Side-chain substitutions in a minibinder against a DUF2442 protein

A tryptophan set in a patch of hydrophobic side chains was the landmark of this site on the target, a DUF2442 domain-containing protein from Methylococcales. The starting design was a helical minibinder of 93 residues. All structures and outcomes here were computed, so every statement about binding is a prediction rather than a measurement.

Target sequence: MRTATTTETHQALGIIPSAPWRVLNIKIEPCHRLQVTFMDGSTGWVDLSQWLRSGRIDGSIFEALREEDFFRLAAVELGVITWPNGADLSPDAMYDALQQSAEWKPS

Starting binder: QSLADDILDLLRRNPRPSAEEIVAIVQKHGLPSDREAALAVAEAFRRAGDPETARAVLENFLDNPPESASRVGPVGDRRFIRRFVKAALRRLQ

Folding the sequences together gives this model.
């Protein structure tokens, strides 16, 4: 009996072979900024300063990111930007924004 | 019957299913949209001798989680989903 290859199986399931929106690496910058490189090689800047000073994150896991020393602890885990308290950024929303502009400054 | 139920029924009937059997069930339902289905499909592929596809299913689930509404700006709270997927990926080792 012929066994389907992994590629044939992934195609039949509808799985994208490589998710371009996965984060490859980051560079931490002052003032709540990040330079982000994605798996497809695209890059851009993320500025979280406006969002982090908004009242919308009050009482949330993201409050800790307001502190620069904690913000600087950002790392990439499973293609996602994360912080030690478990906070993370959605890579797909970030990727979509950065395909349209060199900088993403969510509000 | 859910995707998870159909996969678990398959595994009861055939502990080492073929990839084709698993694909047929997934095509009927679509890719997993909950943790139980993601684990079941990944385990089925692992038993079928295709751990690479098992991994791809779990990574796809992480990339397309069931979104919980969140008031917090650019992100939903993916912490539990990410920890779940990380643990599940370790079990494939």
């Amino acid at each position: 009996m012929r066994t389907a290859t992994t590629t044939e199986t992934h195609q039949a399931l509808g799985i994208i072979p490589s998710a371009p929106w996965r984060v490859l690496n980051i560079k931490i910058e002052p003032c709540h900024r990040l330079q982000v490189t994605f798996m497809d090689g695209s890059t851009g800047w993320v500025d979280l300063s406006q969002w982090l000073r908004s009242g919308r994150i009050d009482g949330s896991i993201f409050e800790a990111l307001r502190e620069e020393d904690f913000f600087r602890l950002a790392a990439v885990e499973l293609g996602v930007i994360t912080w030690p308290n478990g906070a993370d950024l959605s890579p797909d929303a970030m990727y979509d924004a950065l395909q349209q502009s060199a900088e993403w400054k969510p509000s | 019957q859910s995707l998870a139920d159909d996969i678990l029924d398959l595994l009861r009937r055939n502990p080492r299913p073929s990839a084709e059997e698993i694909v047929a069930i997934v095509q009927k339902h679509g890719l997993p949209s909950d943790r139980e289905a993601a684990l079941a499909v990944a385990e089925a592929f692992r038993r079928a001798g295709d751990p690479e596809t098992a991994r791809a299913v779990l990574e796809n689930f992480l990339d397309n989680p069931p979104e919980s509404a969140s008031r917090v700006g650019p992100v939903g709270d993916r912490r539990f989903i990410r920890r779940f997927v990380k643990a599940a990926l370790r079990r494939l080792q």

In the starting model, a binder loop lay against the target's Trp51, while the helix after it faced the acidic target residues Glu77 and Asp88. Other binder helices met the target's N-terminal segment. Each variant carried substitutions in the binder and was compared with the baseline, the best design up to that point.

1. D63K, R71Q and V72R ranked lower, and the starting design remained the baseline. The variant could not be placed reliably on the target. Binder Asp63 had rested against the target's Trp21 and formed a salt bridge with its Arg22, whereas the other two positions contributed little. A lysine facing that arginine would plausibly be repelled, although the charge reversal was not tested alone.

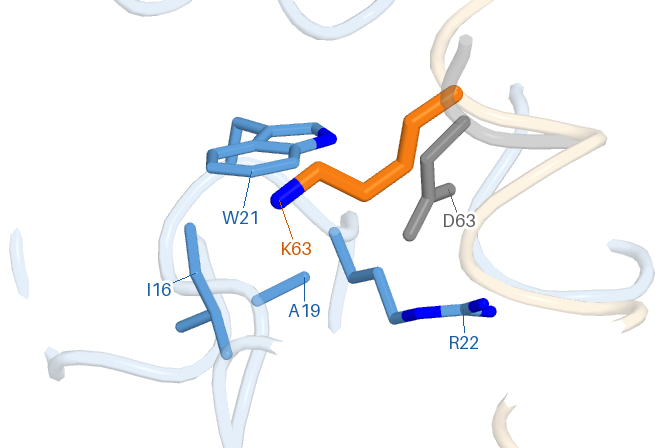
D63K laid onto the earlier pose near target Trp21 and Arg22, with the old side chain gray, the new one orange and target residues blue. In every panel, a dashed line is a polar contact in that particular model; some don't hold up in repeat predictions, and the text doesn't count them.

2. P74G with V75L came out level in the prediction and was not kept. Binder Pro74 had lain against the target's Trp51, Trp104 and Pro106, and glycine gave up that packing. Binder Leu75, however, reached target Trp104 and Pro106 while leaving Phe62. The larger neighbor may have compensated for the missing proline ring.

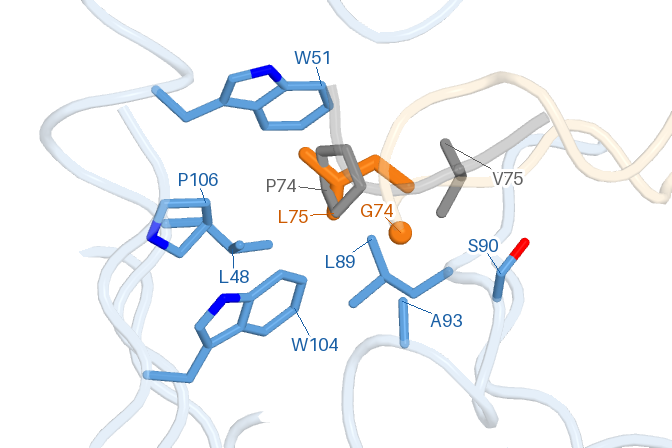
P74G and V75L with target Trp51, Leu89, Trp104 and Pro106.

3. E59Q and R82S left the binder less likely to bind, by the model, and were dropped. No dependable pose emerged. Binder Glu59 had offered only a backbone hydrogen bond to target Arg22. Binder Arg82 had paired with the target's Glu77 and Asp88, lain across its Val80 and Thr82, and hydrogen-bonded to its Gly86 backbone. Serine has neither the reach nor the charge for this, making it the likelier cause.

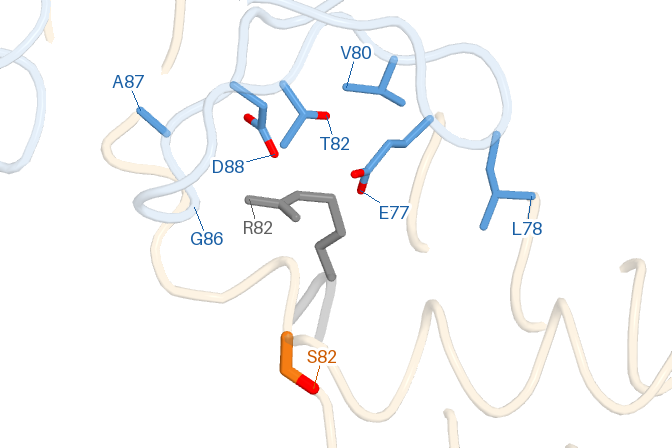
R82S with target Glu77, Val80, Thr82, Gly86 and Asp88.

4. V23A and V75A came out far ahead in the prediction and became the baseline. Binder Ala23 now only grazed target Leu13, while Ala75 kept the target's Trp51 and Phe62 but released its Leu89. Binder Gly76, Asp77 and Arg78 all gained backbone hydrogen bonds to target Asp88. A smaller residue at 75 may have let the loop settle closer, though the two alanines were never separated.

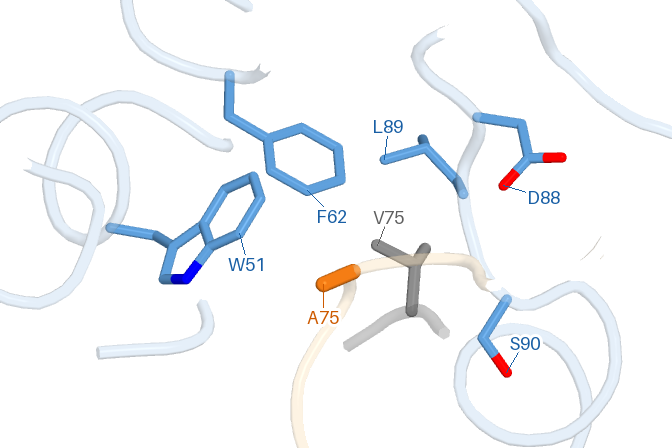
V75A with target Trp51, Phe62, Asp88 and Leu89.

5. V26F, L31I and R79S ranked far lower and were discarded. The model found no convincing placement. Binder Val26 and Leu31 had contacted target Leu13 and Ile15, respectively, and binder Arg79 had lain over target Gly86, with a backbone hydrogen bond to Asp88. Serine could keep a backbone bond but would offer little packing; its share of the loss was unresolved.

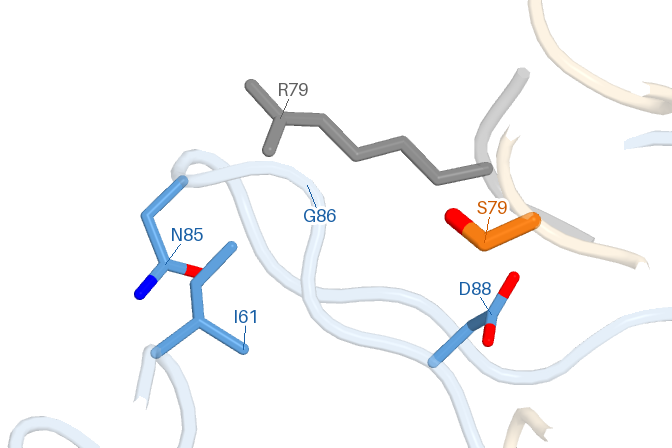
R79S laid onto the earlier pose beside target Ile61, Asn85, Gly86 and Asp88.

6. E20S, E59M and V72K ranked higher, and all three were carried forward. Binder Glu59 had made no lasting contact in the baseline, but methionine packed against the target's Arg22 and Leu78. Its flexible, nonpolar chain suits both a leucine and the aliphatic stem of an arginine. Binder Ser20 and Lys72 made little or no contact, so Met59 was the most plausible contributor.

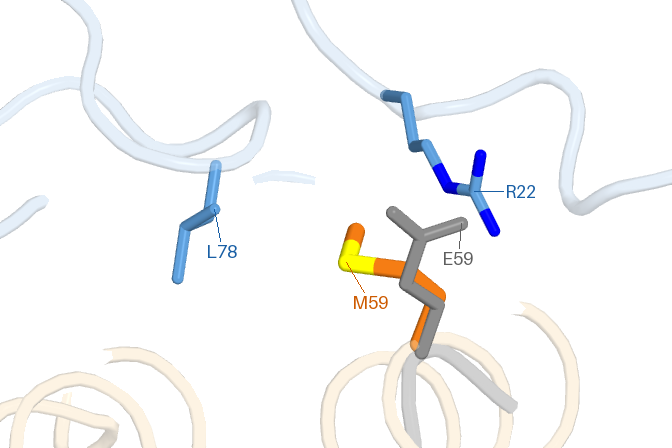
E59M with target Arg22 and Leu78.

7. L31F and S33T made no real difference to the ranking, so the baseline stood. Binder Phe31 leaned on target Ile15 as leucine had, and position 33 stayed out of contact. The aromatic ring was accommodated without finding a new partner.

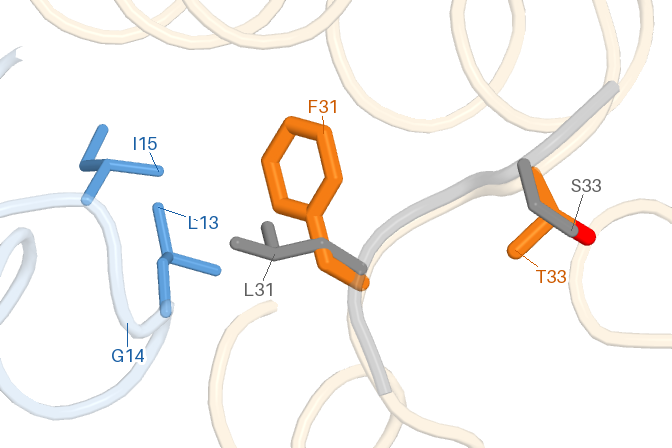
L31F and S33T with target Leu13, Gly14 and Ile15.

8. With D50H and G73W, the design fell far behind in the prediction, and neither was retained. Binder His50 lost the aspartate's hydrogen bond to target Thr6, and Trp73 found no stable partner. The adjacent binder Pro74 lost its packing on target Leu48 and Trp51 and its backbone bond to Ser90. Replacing glycine with so large a residue probably disturbed the loop.

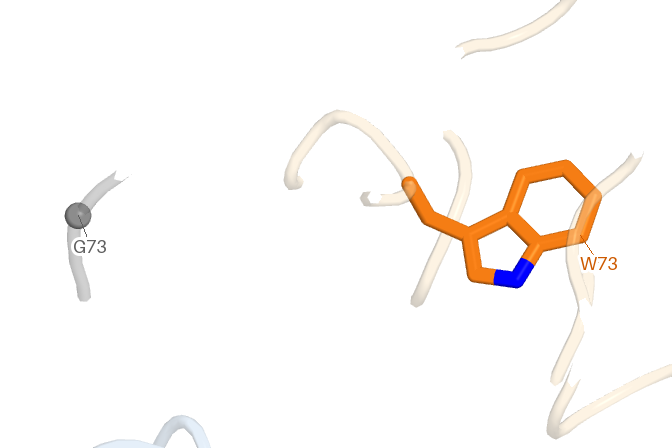
G73W with the old binder laid onto the new pose and no target residue near enough to draw.

9. A75L and R79K were much less likely to bind, by the model, and were set aside. Binder Leu75 still touched target Trp51 and Phe62, but Lys79 only brushed target Ile61, Gly86 and Asp88, which arginine had engaged. Binder Asp77 also lost its backbone bond to target Asp88. Leucine had been tolerated beside Gly74 in variant 2, so crowding beside proline, the shorter lysine, or both may have been responsible.

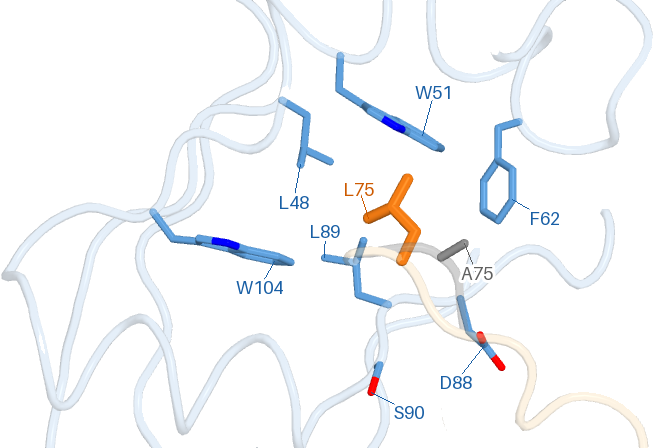
A75L with target Leu48, Trp51, Phe62 and Asp88.

10. T53V, L62Q and R82I ranked far lower, leaving the baseline unchanged. No pose was predicted with confidence. Binder Thr53 had hydrogen-bonded to target His10, Leu62 had covered target Leu78, and Arg82 had bridged the target's Glu77 and Asp88. Putting isoleucine between two carboxylates and glutamine against a leucine would mismatch the chemistry in both places.

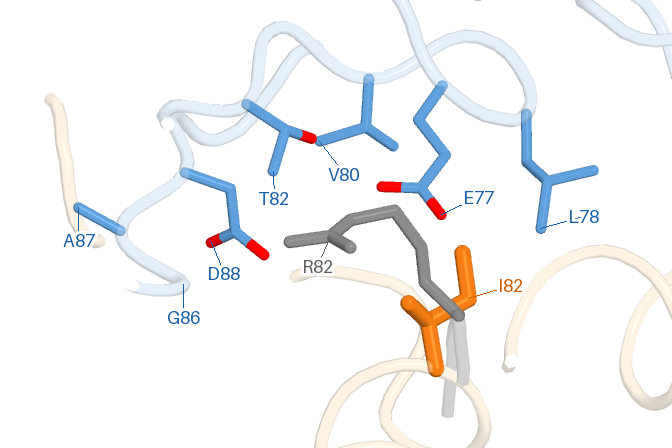
R82I with target Glu77, Val80, Thr82 and Asp88.

11. T53I, R55D and R78T also came out far behind in the prediction and were not adopted. The binder shifted on the target. Its Ile53 lost the threonine's contacts with target Thr9 and His10, and Asp55 merely skimmed target Ile15. Binder Thr78 lost the arginine's salt bridge to target Asp92, its packing on Pro91 and its backbone bond to Asp88. A new salt bridge from binder Arg35 to target Glu77 evidently did not compensate.

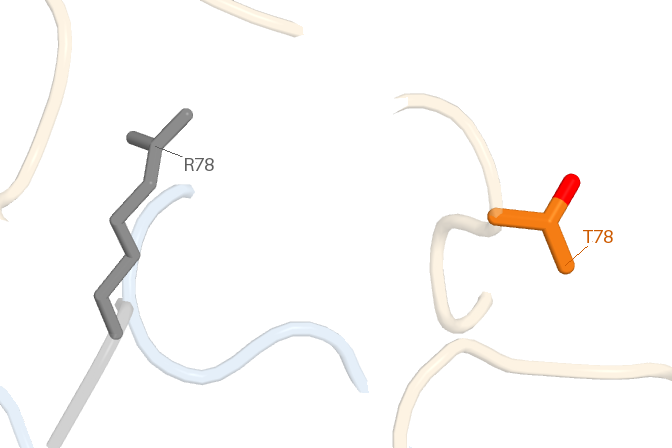
R78T with the old binder laid onto the new pose and no target residue within drawing range.

12. A56W and R82W ranked far below the baseline and went no further. The model could not settle on a pose. Binder Ala56 had sat against target His10 and Ile15, where an indole may not fit. Tryptophan at binder position 82, like serine and isoleucine before it, could not supply a positive charge to the target's Glu77 and Asp88.

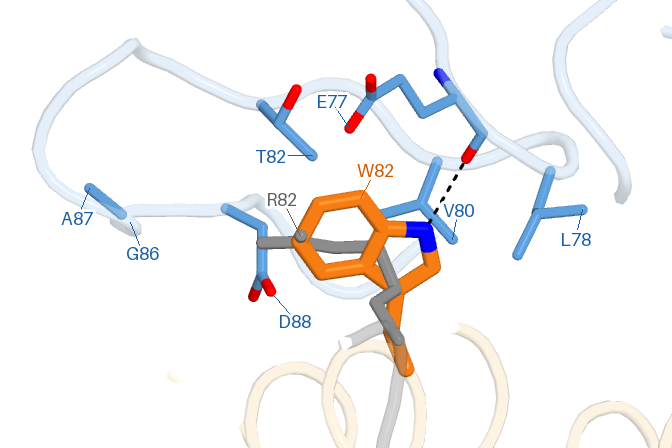
R82W with target Glu77, Val80, Thr82 and Asp88.

13. V26F and E52N ranked about even with the baseline, which was retained. Binder Phe26 kept the contact with target Leu13, while Asn52 loosened the one with target Thr6, and some packing elsewhere lapsed. Phenylalanine was thus tolerated at 26, suggesting that the loss in variant 5 owed more to R79S or L31I.

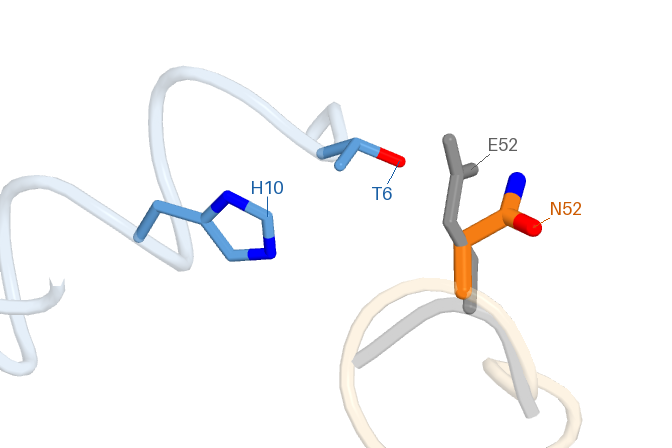
E52N with target Thr6 and His10.

14. A23Q, D50E and D77E left the prediction essentially unchanged and were not taken up. Binder Gln23 packed against target Ala12 and Leu13, Glu50 preserved the hydrogen bond to target Thr6, and Glu77 kept the backbone bond to target Asp88. Both acidic positions apparently tolerated a longer chain. Since refilling position 23 carried no evident cost, the gain in variant 4 more probably came from Ala75.

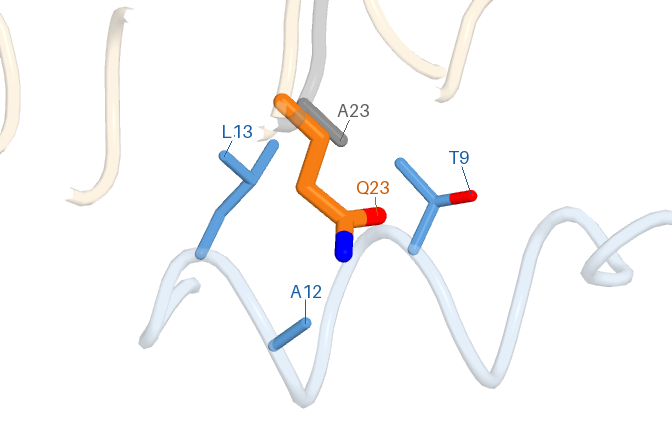
A23Q with target Thr9, Ala12 and Leu13.

15. T53R, P74M and R78F made binding far less likely, by the model, and were abandoned. The complex had no trustworthy pose. The substitutions removed binder Thr53 from target His10, Pro74 from the target's tryptophans, and Arg78 from target Asp92. With separate anchors altered together, the loss could not be assigned to one.

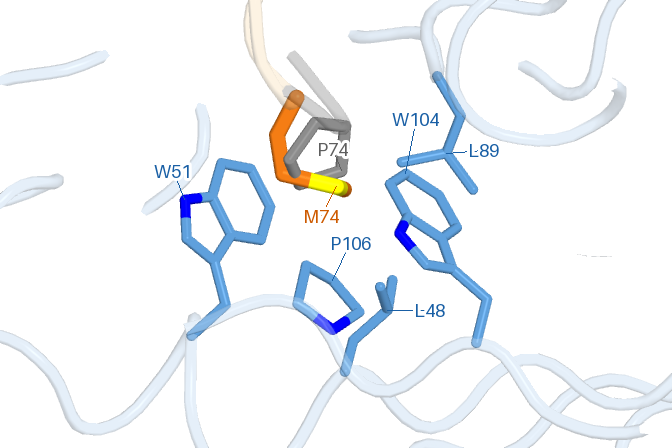
P74M with target Leu48, Trp51, Trp104 and Pro106.

16. L31F, T53V and I81L came out ahead in the prediction and formed the new baseline. Binder Val53 exchanged the target's Thr9 and His10 for its nonpolar Ala12 and Leu13. Binder Phe31 moved to target Ile16 and Pro17, while binder Val26 and Gln27 took up Ile15. Binder Leu81 made no persistent contact. L31F had brought no gain in variant 7, so valine may have encouraged this repacking. The result also suggested that valine was not the main problem in variant 10.

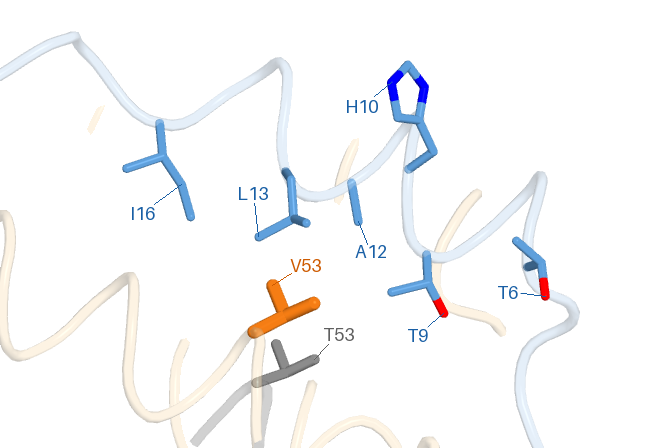
T53V with target Thr9, His10, Ala12 and Leu13.

17. F45L with P74V ranked lower and was not kept. Binder Leu45 touched target Leu13 instead of Ala12 and Ile15, and binder Val26, Gln27 and Phe31 lost some of their new packing. Binder Val74 retained the proline's contacts except that with target Leu48. Either substitution could explain the decline, though more contacts changed along the target's N-terminal segment.

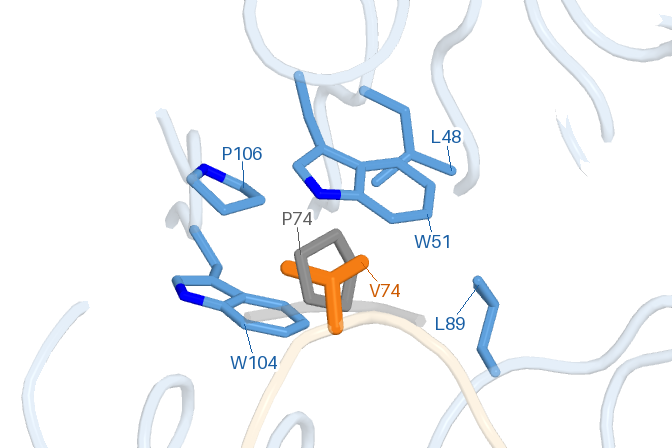
P74V with target Leu48, Trp51, Trp104 and Pro106.

The best design overall was variant 16, carrying E20S, V23A, L31F, T53V, E59M, V72K, V75A and I81L. It ranked far above the start and had a confidently predicted interface.

Final binder: QSLADDILDLLRRNPRPSASEIAAIVQKHGFPSDREAALAVAEAFRRAGDPEVARAVLMNFLDNPPESASRKGPAGDRRFLRRFVKAALRRLQ

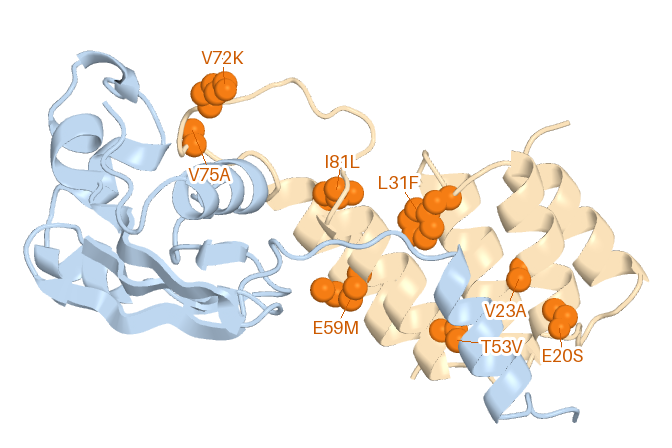
The whole final complex, with the target pale blue, the binder pale orange and side chains that differ from the start as orange spheres.

The predictions favored a compact binder loop against the target's Trp51, with Gly73, Pro74 and a small Ala75, followed by backbone hydrogen bonds to target Asp88. They favored arginine at binder position 82 for target Glu77 and Asp88, at 78 for target Asp92, and at 79 over target Gly86. Binder Asp63 complemented target Arg22, and nonpolar Met59 and Leu62 covered target Leu78. The target's Ala12 to Pro17 stretch suited hydrophobic partners at binder positions 26, 31, 45 and 53.

Because substitutions always came in groups, individual preferences remained inferences. On that evidence, the predictions argued against replacing those arginines, reversing the charge at binder position 63, putting bulk at 56 or 73, or going larger than valine at 53.